User: How does this starting minibinder sit on its target, dienelactone hydrolase from an Actinomycetes bacterium?

Target: MVDEFILEFTHDRVMDFIFPGLPPTGRPVSLPTVAIVGLKDGRVDYEHIYWDQASALRQIGRLDAPGLPVVGAEASERLRRLVGSRRRRGRRTR

Starting binder: MTVTPFIDDDGELWFRVVDDDDVYEYRAADPLYFPGGPPFYRLPLDDDTSLLANPDGNVMRKRRL

Here is the predicted structure of the unmutated complex.
């Protein structure tokens, strides 16, 4: 099973699970995120998480790559709009 | 809103969420593994939002699409 969602937080403490070795920056982060969910006996057995690390680092100010197509927090908003547009096109009220 | 990890008398990991006057307790279940650090656990808030919390006190918001 694939779970697609938006992960949101503020980098307000040491977060070695995503920013190993970096001190807190105080910056907000918003990331389109994918989880691969394994089931066993009808229960969640595992969940493996993937995201755009370049985007995460740029959002906290730790990636300076001028001229490279690194997206920021706008990727989350674009994904929300794409999903909302699909739902709206497929719905009829009359 | 605050999220606090704690261990009960049986050694089980829980999270206490305090939101204004409301207090919720979640038993840690169904771990979510990032490439580093202890696992996160899902704390459902409503149909579209869960918190993800780990024993180190990290908290993130998961927004359903």
């Amino acid at each position: 099973m694939v779970d697609e969602f938006i992960l949101e937080f503020t980098h307000d403490r040491v977060m070695d699970f995503i920013f190993p070795g970096l001190p807190p920056t105080g910056r907000p982060v918003s990331l389109p995120t994918v989880a691969i969910v394994g089931l066993k006996d009808g229960r969640v057995d595992y969940e493996h998480i993937y995201w755009d690390q370049a985007s995460a680092l740029r959002q906290i100010g730790r990636l300076d790559a001028p001229g490279l197509p690194v997206v920021g927090a706008e990727a989350s908003e674009r994904l929300r709009r794409l999903v909302g547009s699909r739902r709206r096109r497929g719905r009829r009220t009359r | 809103m605050t999220v606090t990890p704690f261990i009960d008398d049986d050694g089980e990991l829980w999270f206490r969420v305090v939101d204004d006057d409301d207090v919720y307790e979640y038993r840690a279940a169904d771990p979510l593994y990032f490439p580093g650090g202890p696992p996160f656990y899902r704390l459902p808030l409503d149909d579209d939002t869960s918190l993800l919390a780990n024993p180190d006190g990290n908290v993130m918001r998961k927004r359903r699409l």

Model: A binder strand pairs backbone to backbone with target Ile6 and Glu8, while the binder loop from Leu32 to Pro35 covers a hydrophobic patch including target Phe17, Ile49 and Trp51. All structures and outcomes here come from computed predictions, not measurements.

User: Is binding up, down or flat after changing binder aspartate 30 to asparagine, arginine 42 to glutamine and glycine 57 to isoleucine?

Model: Asp30 rests on target Val44, Arg42 grazes target Glu47, and Gly57's backbone hydrogen-bonds to target Arg13. Predicted binding is sharply down. No reliable pose emerges to explain why, and the start remains the parent, the best design so far.

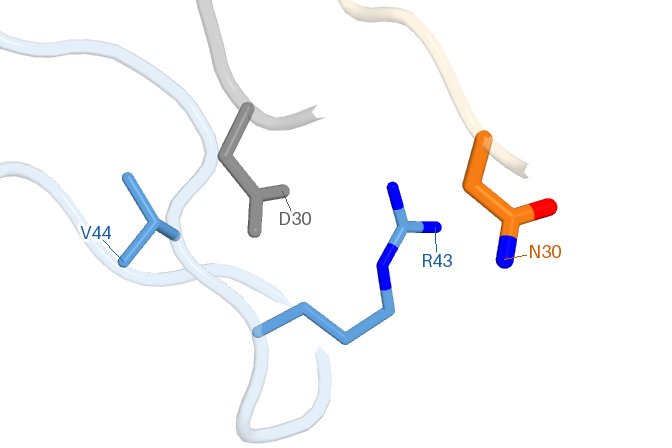
Aspartate 30 to asparagine is overlaid on the parent's pose near target Arg43 and Val44, with the old side chain gray, the new orange and target residues blue. Here and below, any dashes link polar atoms that lie close in one sampled model; the text follows the consensus of the predictions, so the two can differ.

User: Better, worse or tie: methionine 60 to isoleucine with leucine 65 to tyrosine?

Model: Met60 nestles against target Leu7, Phe9 and Phe17, and Leu65 against target Glu4, Phe5, Ile6 and Leu79. The prediction is far worse, with no dependable placement. Either new shape may fit its largely hydrophobic site poorly.

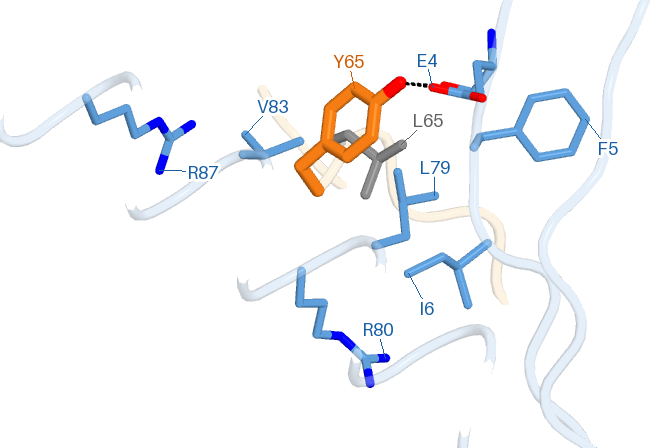
Leucine 65 to tyrosine is shown near target Phe5, Ile6 and Leu79.

User: Do asparagine 58 to histidine, methionine 60 to glutamate and arginine 61 to leucine strengthen the hold?

Model: Asn58 and Met60 both touch target Phe17, and Arg61 pairs backbones with target Glu8. No, modelled binding gets much weaker, and the pose is uncertain. Burying glutamate's charge among hydrophobic residues is a plausible cause.

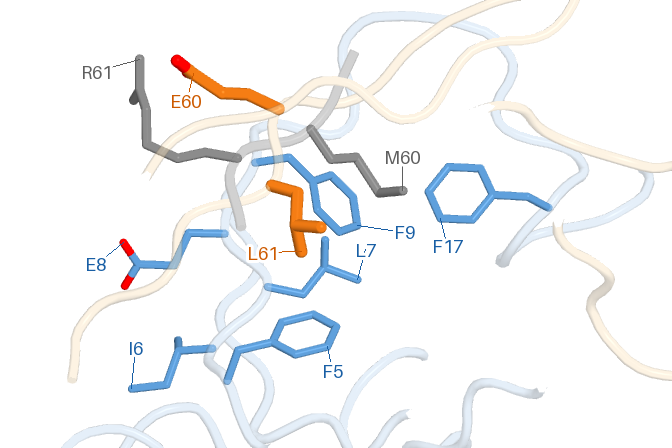
Methionine 60 to glutamate and arginine 61 to leucine appear with target Leu7, Glu8, Phe9 and Phe17.

User: Would tyrosine 33 to histidine, asparagine 58 to aspartate and arginine 63 to lysine be a step backward?

Model: Tyr33 pairs backbones with target Glu47, Asn58 touches target Phe17, and Arg63 salt-bridges target Glu8 near the like-charged target Arg80. No, this is a predicted step forward, and becomes the parent. His33 keeps the backbone bond, Asp58 gains a salt bridge to target Arg13, and binder Asp56 takes over Gly57's hydrogen bond. Lys63 shows neither the bridge nor the repulsion. Better charge matching may explain the gain.

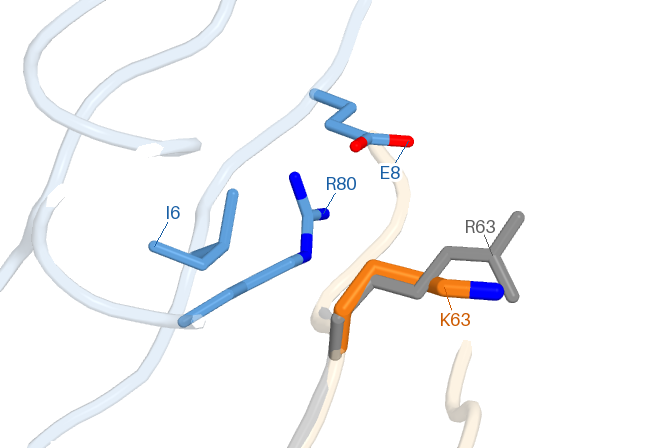
Arginine 63 to lysine is shown beside target Ile6, Glu8 and Arg80.

User: Should a design with leucine 32 to phenylalanine and glycine 57 to leucine bind worse than this parent?

Model: Leu32 lies against target Glu47 and Ile49, and Gly57 skims target Arg13. Yes, it is expected to bind far worse. Phe32 reaches target Phe5 and Ile49, Leu57 makes only glancing contacts, and binder Asp58 leaves target Phe17. Bulk at position 57 may disturb its neighbour.

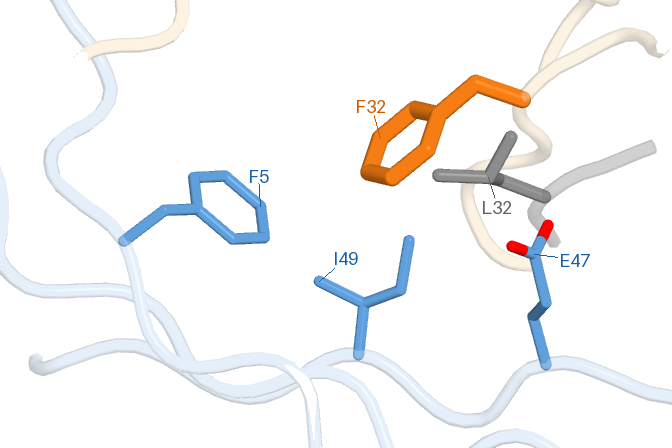
Leucine 32 to phenylalanine appears with target Phe5, Glu47 and Ile49.

User: Do histidine 33 to tyrosine, phenylalanine 40 to tryptophan and glycine 57 to tryptophan improve binding, or are they a liability?

Model: His33 bonds to target Glu47's backbone, Phe40 meets target Phe17, and Gly57 brushes target Arg13. Together they are a large predicted liability, leaving no credible pose. Another poor design with a bulky residue 57 suggests glycine matters there, though it is not tested alone.

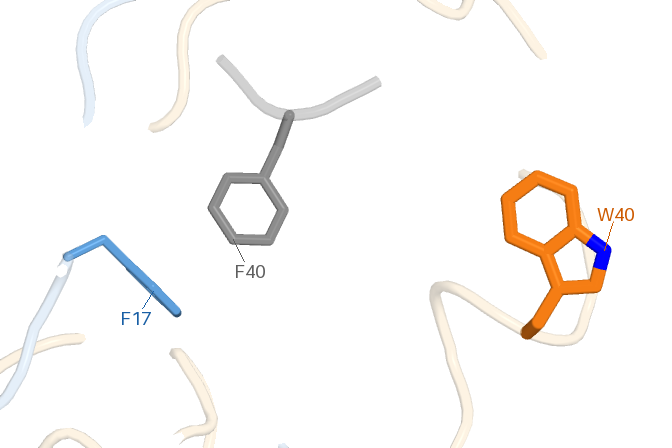
Phenylalanine 40 to tryptophan is overlaid on the parent's pose beside target Phe17.

User: Up, down or flat after lysine 62 to glutamate and leucine 65 to valine?

Model: Lys62 salt-bridges target Asp3, while Leu65 sits between the target's strand and helix, its backbone bonded to target Arg87. Computed binding is flat, so the parent stays. Glu62 now faces a like charge, and Val65 loses target Phe5 and Arg87. The contacts don't explain why this costs so little.

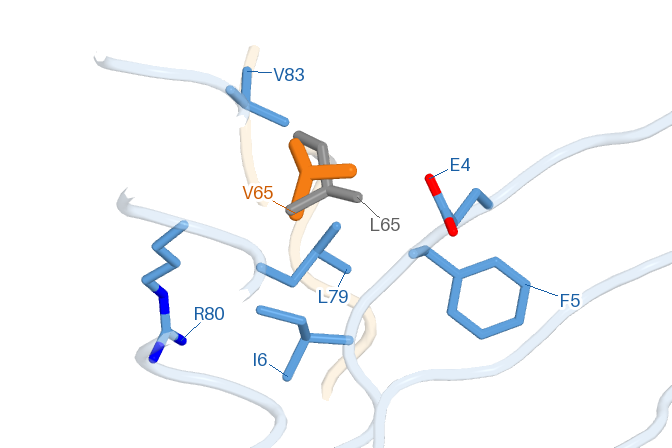
Leucine 65 to valine is shown among target Ile6, Leu79 and Val83.

User: How would you tag phenylalanine 34 to tyrosine with proline 35 to phenylalanine: better, worse or tie?

Model: Phe34 covers target Leu7, Phe17, Ile49 and Trp51, whereas Pro35 reaches only that tryptophan. Better, by prediction, and both substitutions carry forward. Phe35 takes over target Phe17, Ile49 and Trp51. Tyr34 shifts to target Ala35, Glu47, His48 and Ile49, adding a backbone hydrogen bond to the glutamate. The loop probably gains by covering more of the sheet, although binder Leu32 loses its packing.

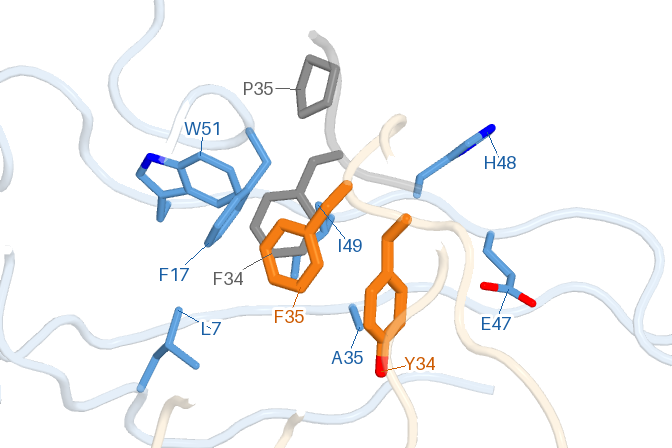
Phenylalanine 34 to tyrosine and proline 35 to phenylalanine appear with target Phe17, Glu47, Ile49 and Trp51.

User: Do proline 31 to lysine and lysine 63 to phenylalanine tighten the grip?

Model: Pro31 grazes target Glu47, and Lys63 lies across target Ile6 and Glu8. No, predicted binding gets much weaker. Phe63 keeps those contacts, but Lys31 finds no steady partner, and binder His33 and Tyr34 each lose a contact with target Glu47. Removing the rigid proline may loosen the loop.

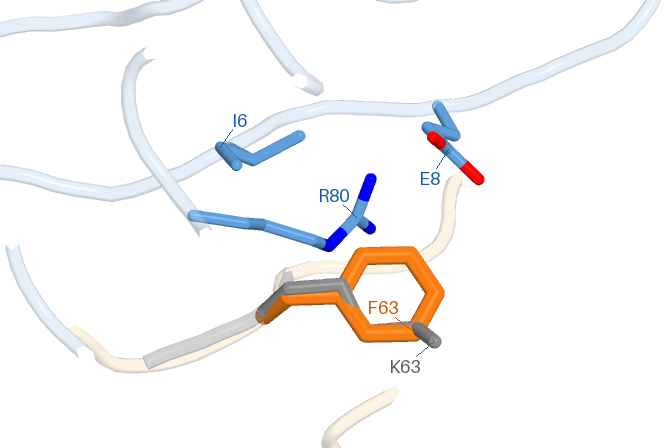
Lysine 63 to phenylalanine is shown with target Ile6, Glu8 and Arg80.

User: Would tyrosine 34 to leucine, proline 55 to leucine and leucine 65 to isoleucine set the binder back?

Model: Tyr34 lies around target Glu47, Pro55 has no stable contact, and Leu65 touches target Glu4, Phe5, Ile6 and Leu79. No, modelled binding moves forward, making this the parent. Leu34 holds target Glu47 and Ile49, and Leu55 stays off the interface. Ile65 trades target Glu4 for target Val83 and restores the backbone bond to target Arg87, while binder Lys63 bridges to target Glu8. A snugger tail may contribute, but no substitution is isolated.

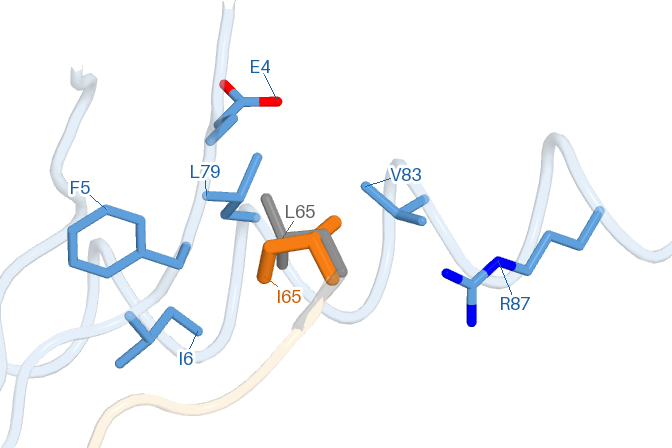
Leucine 65 to isoleucine appears among target Phe5, Ile6, Leu79, Val83 and Arg87.

User: Should leucine 34 to isoleucine, aspartate 56 to leucine and lysine 63 to isoleucine make binding worse than the parent's?

Model: Leu34 contacts target Glu47 and Ile49, Asp56's backbone bonds to target Arg13, and Lys63 pairs with target Glu8. Yes, the prediction is far worse. Without a trustworthy pose, the cause stays open.

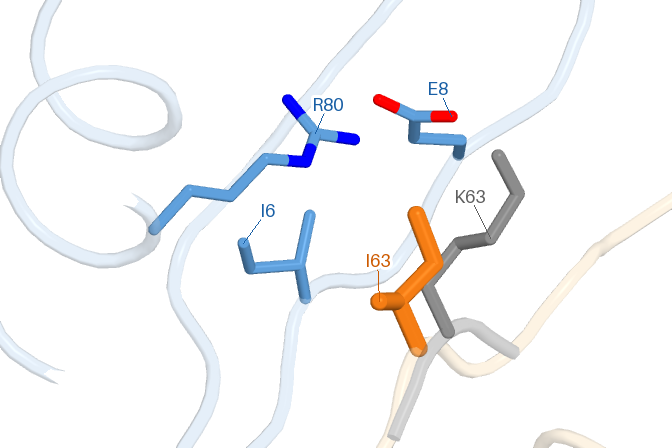
Lysine 63 to isoleucine is drawn beside target Ile6, Glu8 and Arg80.

User: Are histidine 33 to tyrosine, aspartate 58 to glutamine and lysine 62 to tyrosine an improvement or a liability?

Model: His33 hydrogen-bonds to target Glu47, while Asp58 and Lys62 salt-bridge target Arg13 and Asp3 respectively. They are a serious liability for computed binding. Tyr33 keeps its bond and Tyr62 hydrogen-bonds to target Asp3, but Gln58 merely leans on target Arg13. Both salt bridges vanish, as does binder Lys63's, probably outweighing the bonds gained elsewhere.

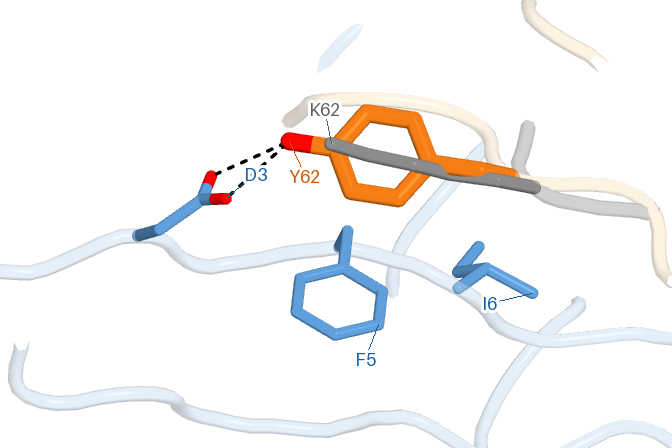
Lysine 62 to tyrosine is shown with target Asp3, Phe5 and Ile6.

User: Up, down or flat with leucine 32 to isoleucine, methionine 60 to leucine and arginine 61 to glutamate?

Model: Leu32 skims target Glu47, Met60 occupies its hydrophobic site, and Arg61 pairs backbones with target Glu8. Expected binding is far down. Ile32 settles against target Glu47 and Leu60 keeps methionine's partners, but Glu61 brings negative charge against target Glu8. That repulsion is a likely contributor.

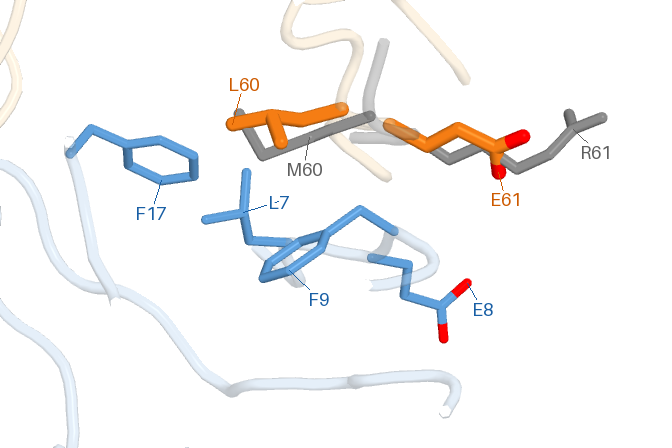
Methionine 60 to leucine and arginine 61 to glutamate appear with target Leu7, Glu8, Phe9 and Phe17.

User: Better, worse or tie for histidine 33 to asparagine with lysine 63 to glutamine?

Model: His33's backbone bonds to target Glu47, and Lys63 sits between target Glu8 and Arg80. It is a predicted tie, so the parent stays. Asn33 keeps the bond, Gln63 hydrogen-bonds to target Arg80, and binder Arg61 takes over the salt bridge to target Glu8, which may compensate.

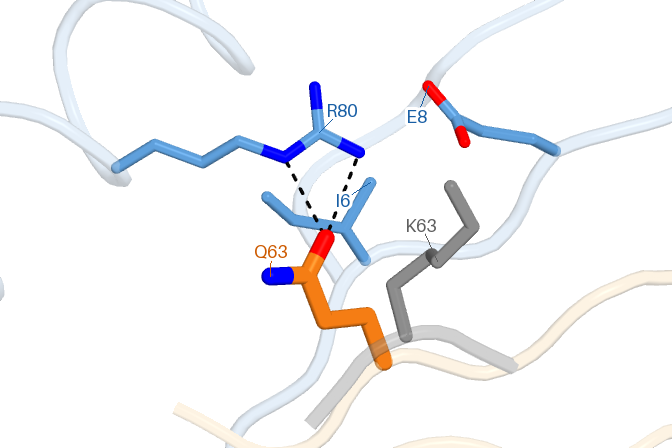
Lysine 63 to glutamine is shown near target Ile6, Glu8 and Arg80.

User: Do phenylalanine 35 to alanine, leucine 52 to methionine and isoleucine 65 to glutamine strengthen binding?

Model: Phe35 and Ile65 each cover a hydrophobic patch, while Leu52 only brushes target Leu7. No, modelled binding is much weaker. Ala35 loses hold of the target, Met52 remains peripheral, and Gln65 gives up target Val83 and Arg87. Lost hydrophobic packing is the likely cost.

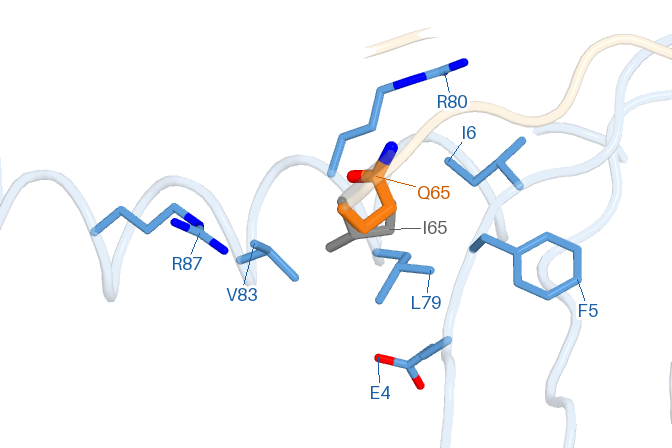
Isoleucine 65 to glutamine appears with target Ile6, Leu79, Val83 and Arg87.

User: Would lysine 62 to methionine and lysine 63 to arginine be a step backward?

Model: These lysines salt-bridge target Asp3 and Glu8 respectively. Yes, predicted binding worsens. Met62 retains only packing against target Phe5, Arg63 keeps its bridge but presses on target Arg80, and binder Ile65 loses its backbone bond. Since the Glu62 design ties without a bridge to target Asp3, crowded positive charges may matter more here.

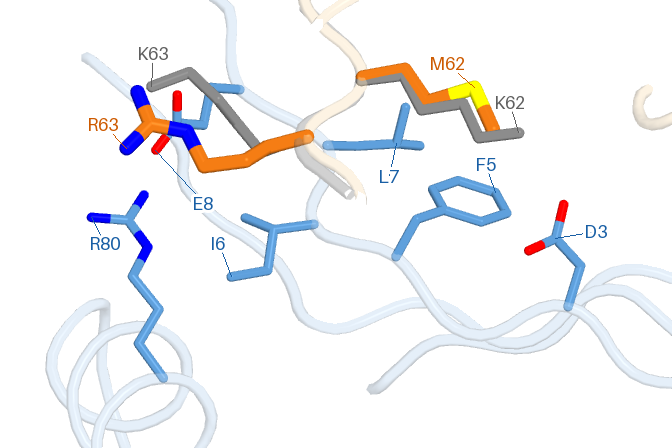
Lysine 62 to methionine and lysine 63 to arginine are shown with target Asp3, Phe5, Glu8 and Arg80.

User: Which design comes out best?

Model: The one that brings His33, Leu34, Phe35, Leu55, Asp58, Lys63 and Ile65 into the binder. It has a confidently modelled interface and is predicted to bind far better than the start.

Final binder: MTVTPFIDDDGELWFRVVDDDDVYEYRAADPLHLFGGPPFYRLPLDDDTSLLANLDGDVMRKKRI

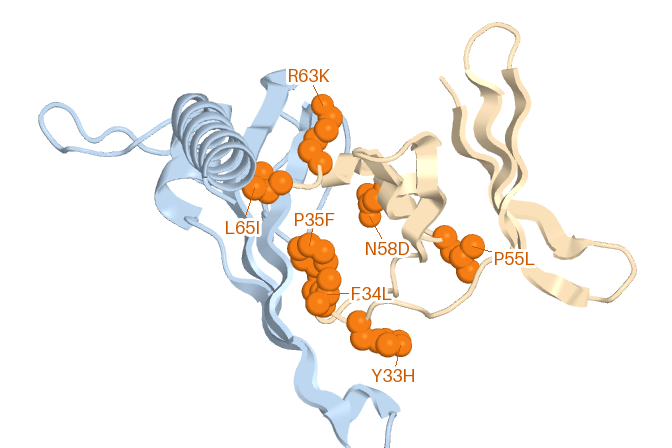
The whole complex shows the target in pale blue and the binder in pale orange, with side chains that differ from the start as orange spheres.

User: What does this target want from a binder?

Model: The predictions favor backbone pairing from binder positions 61 and 63 to target Glu8 and Ile6, supported by hydrophobic packing. Met60 covers target Leu7, Phe9 and Phe17; Leu34, Phe35 and Phe40 share the patch around target Phe17, Ile49 and Trp51; and an aliphatic residue 65 reaches target Leu79 and Val83. At the edges they favor an acidic residue 58 by target Arg13, and lysine or glutamine at 63. Binder position 33 bonds through its backbone and accepts several side chains.

They disfavor bulk at binder position 57, replacing Met60 or Pro31, negative charge at 61, hydrophobic residues at 63, and stripping hydrophobic bulk from 35 and 65. Each warning is an inference, because these substitutions are all tested in combination.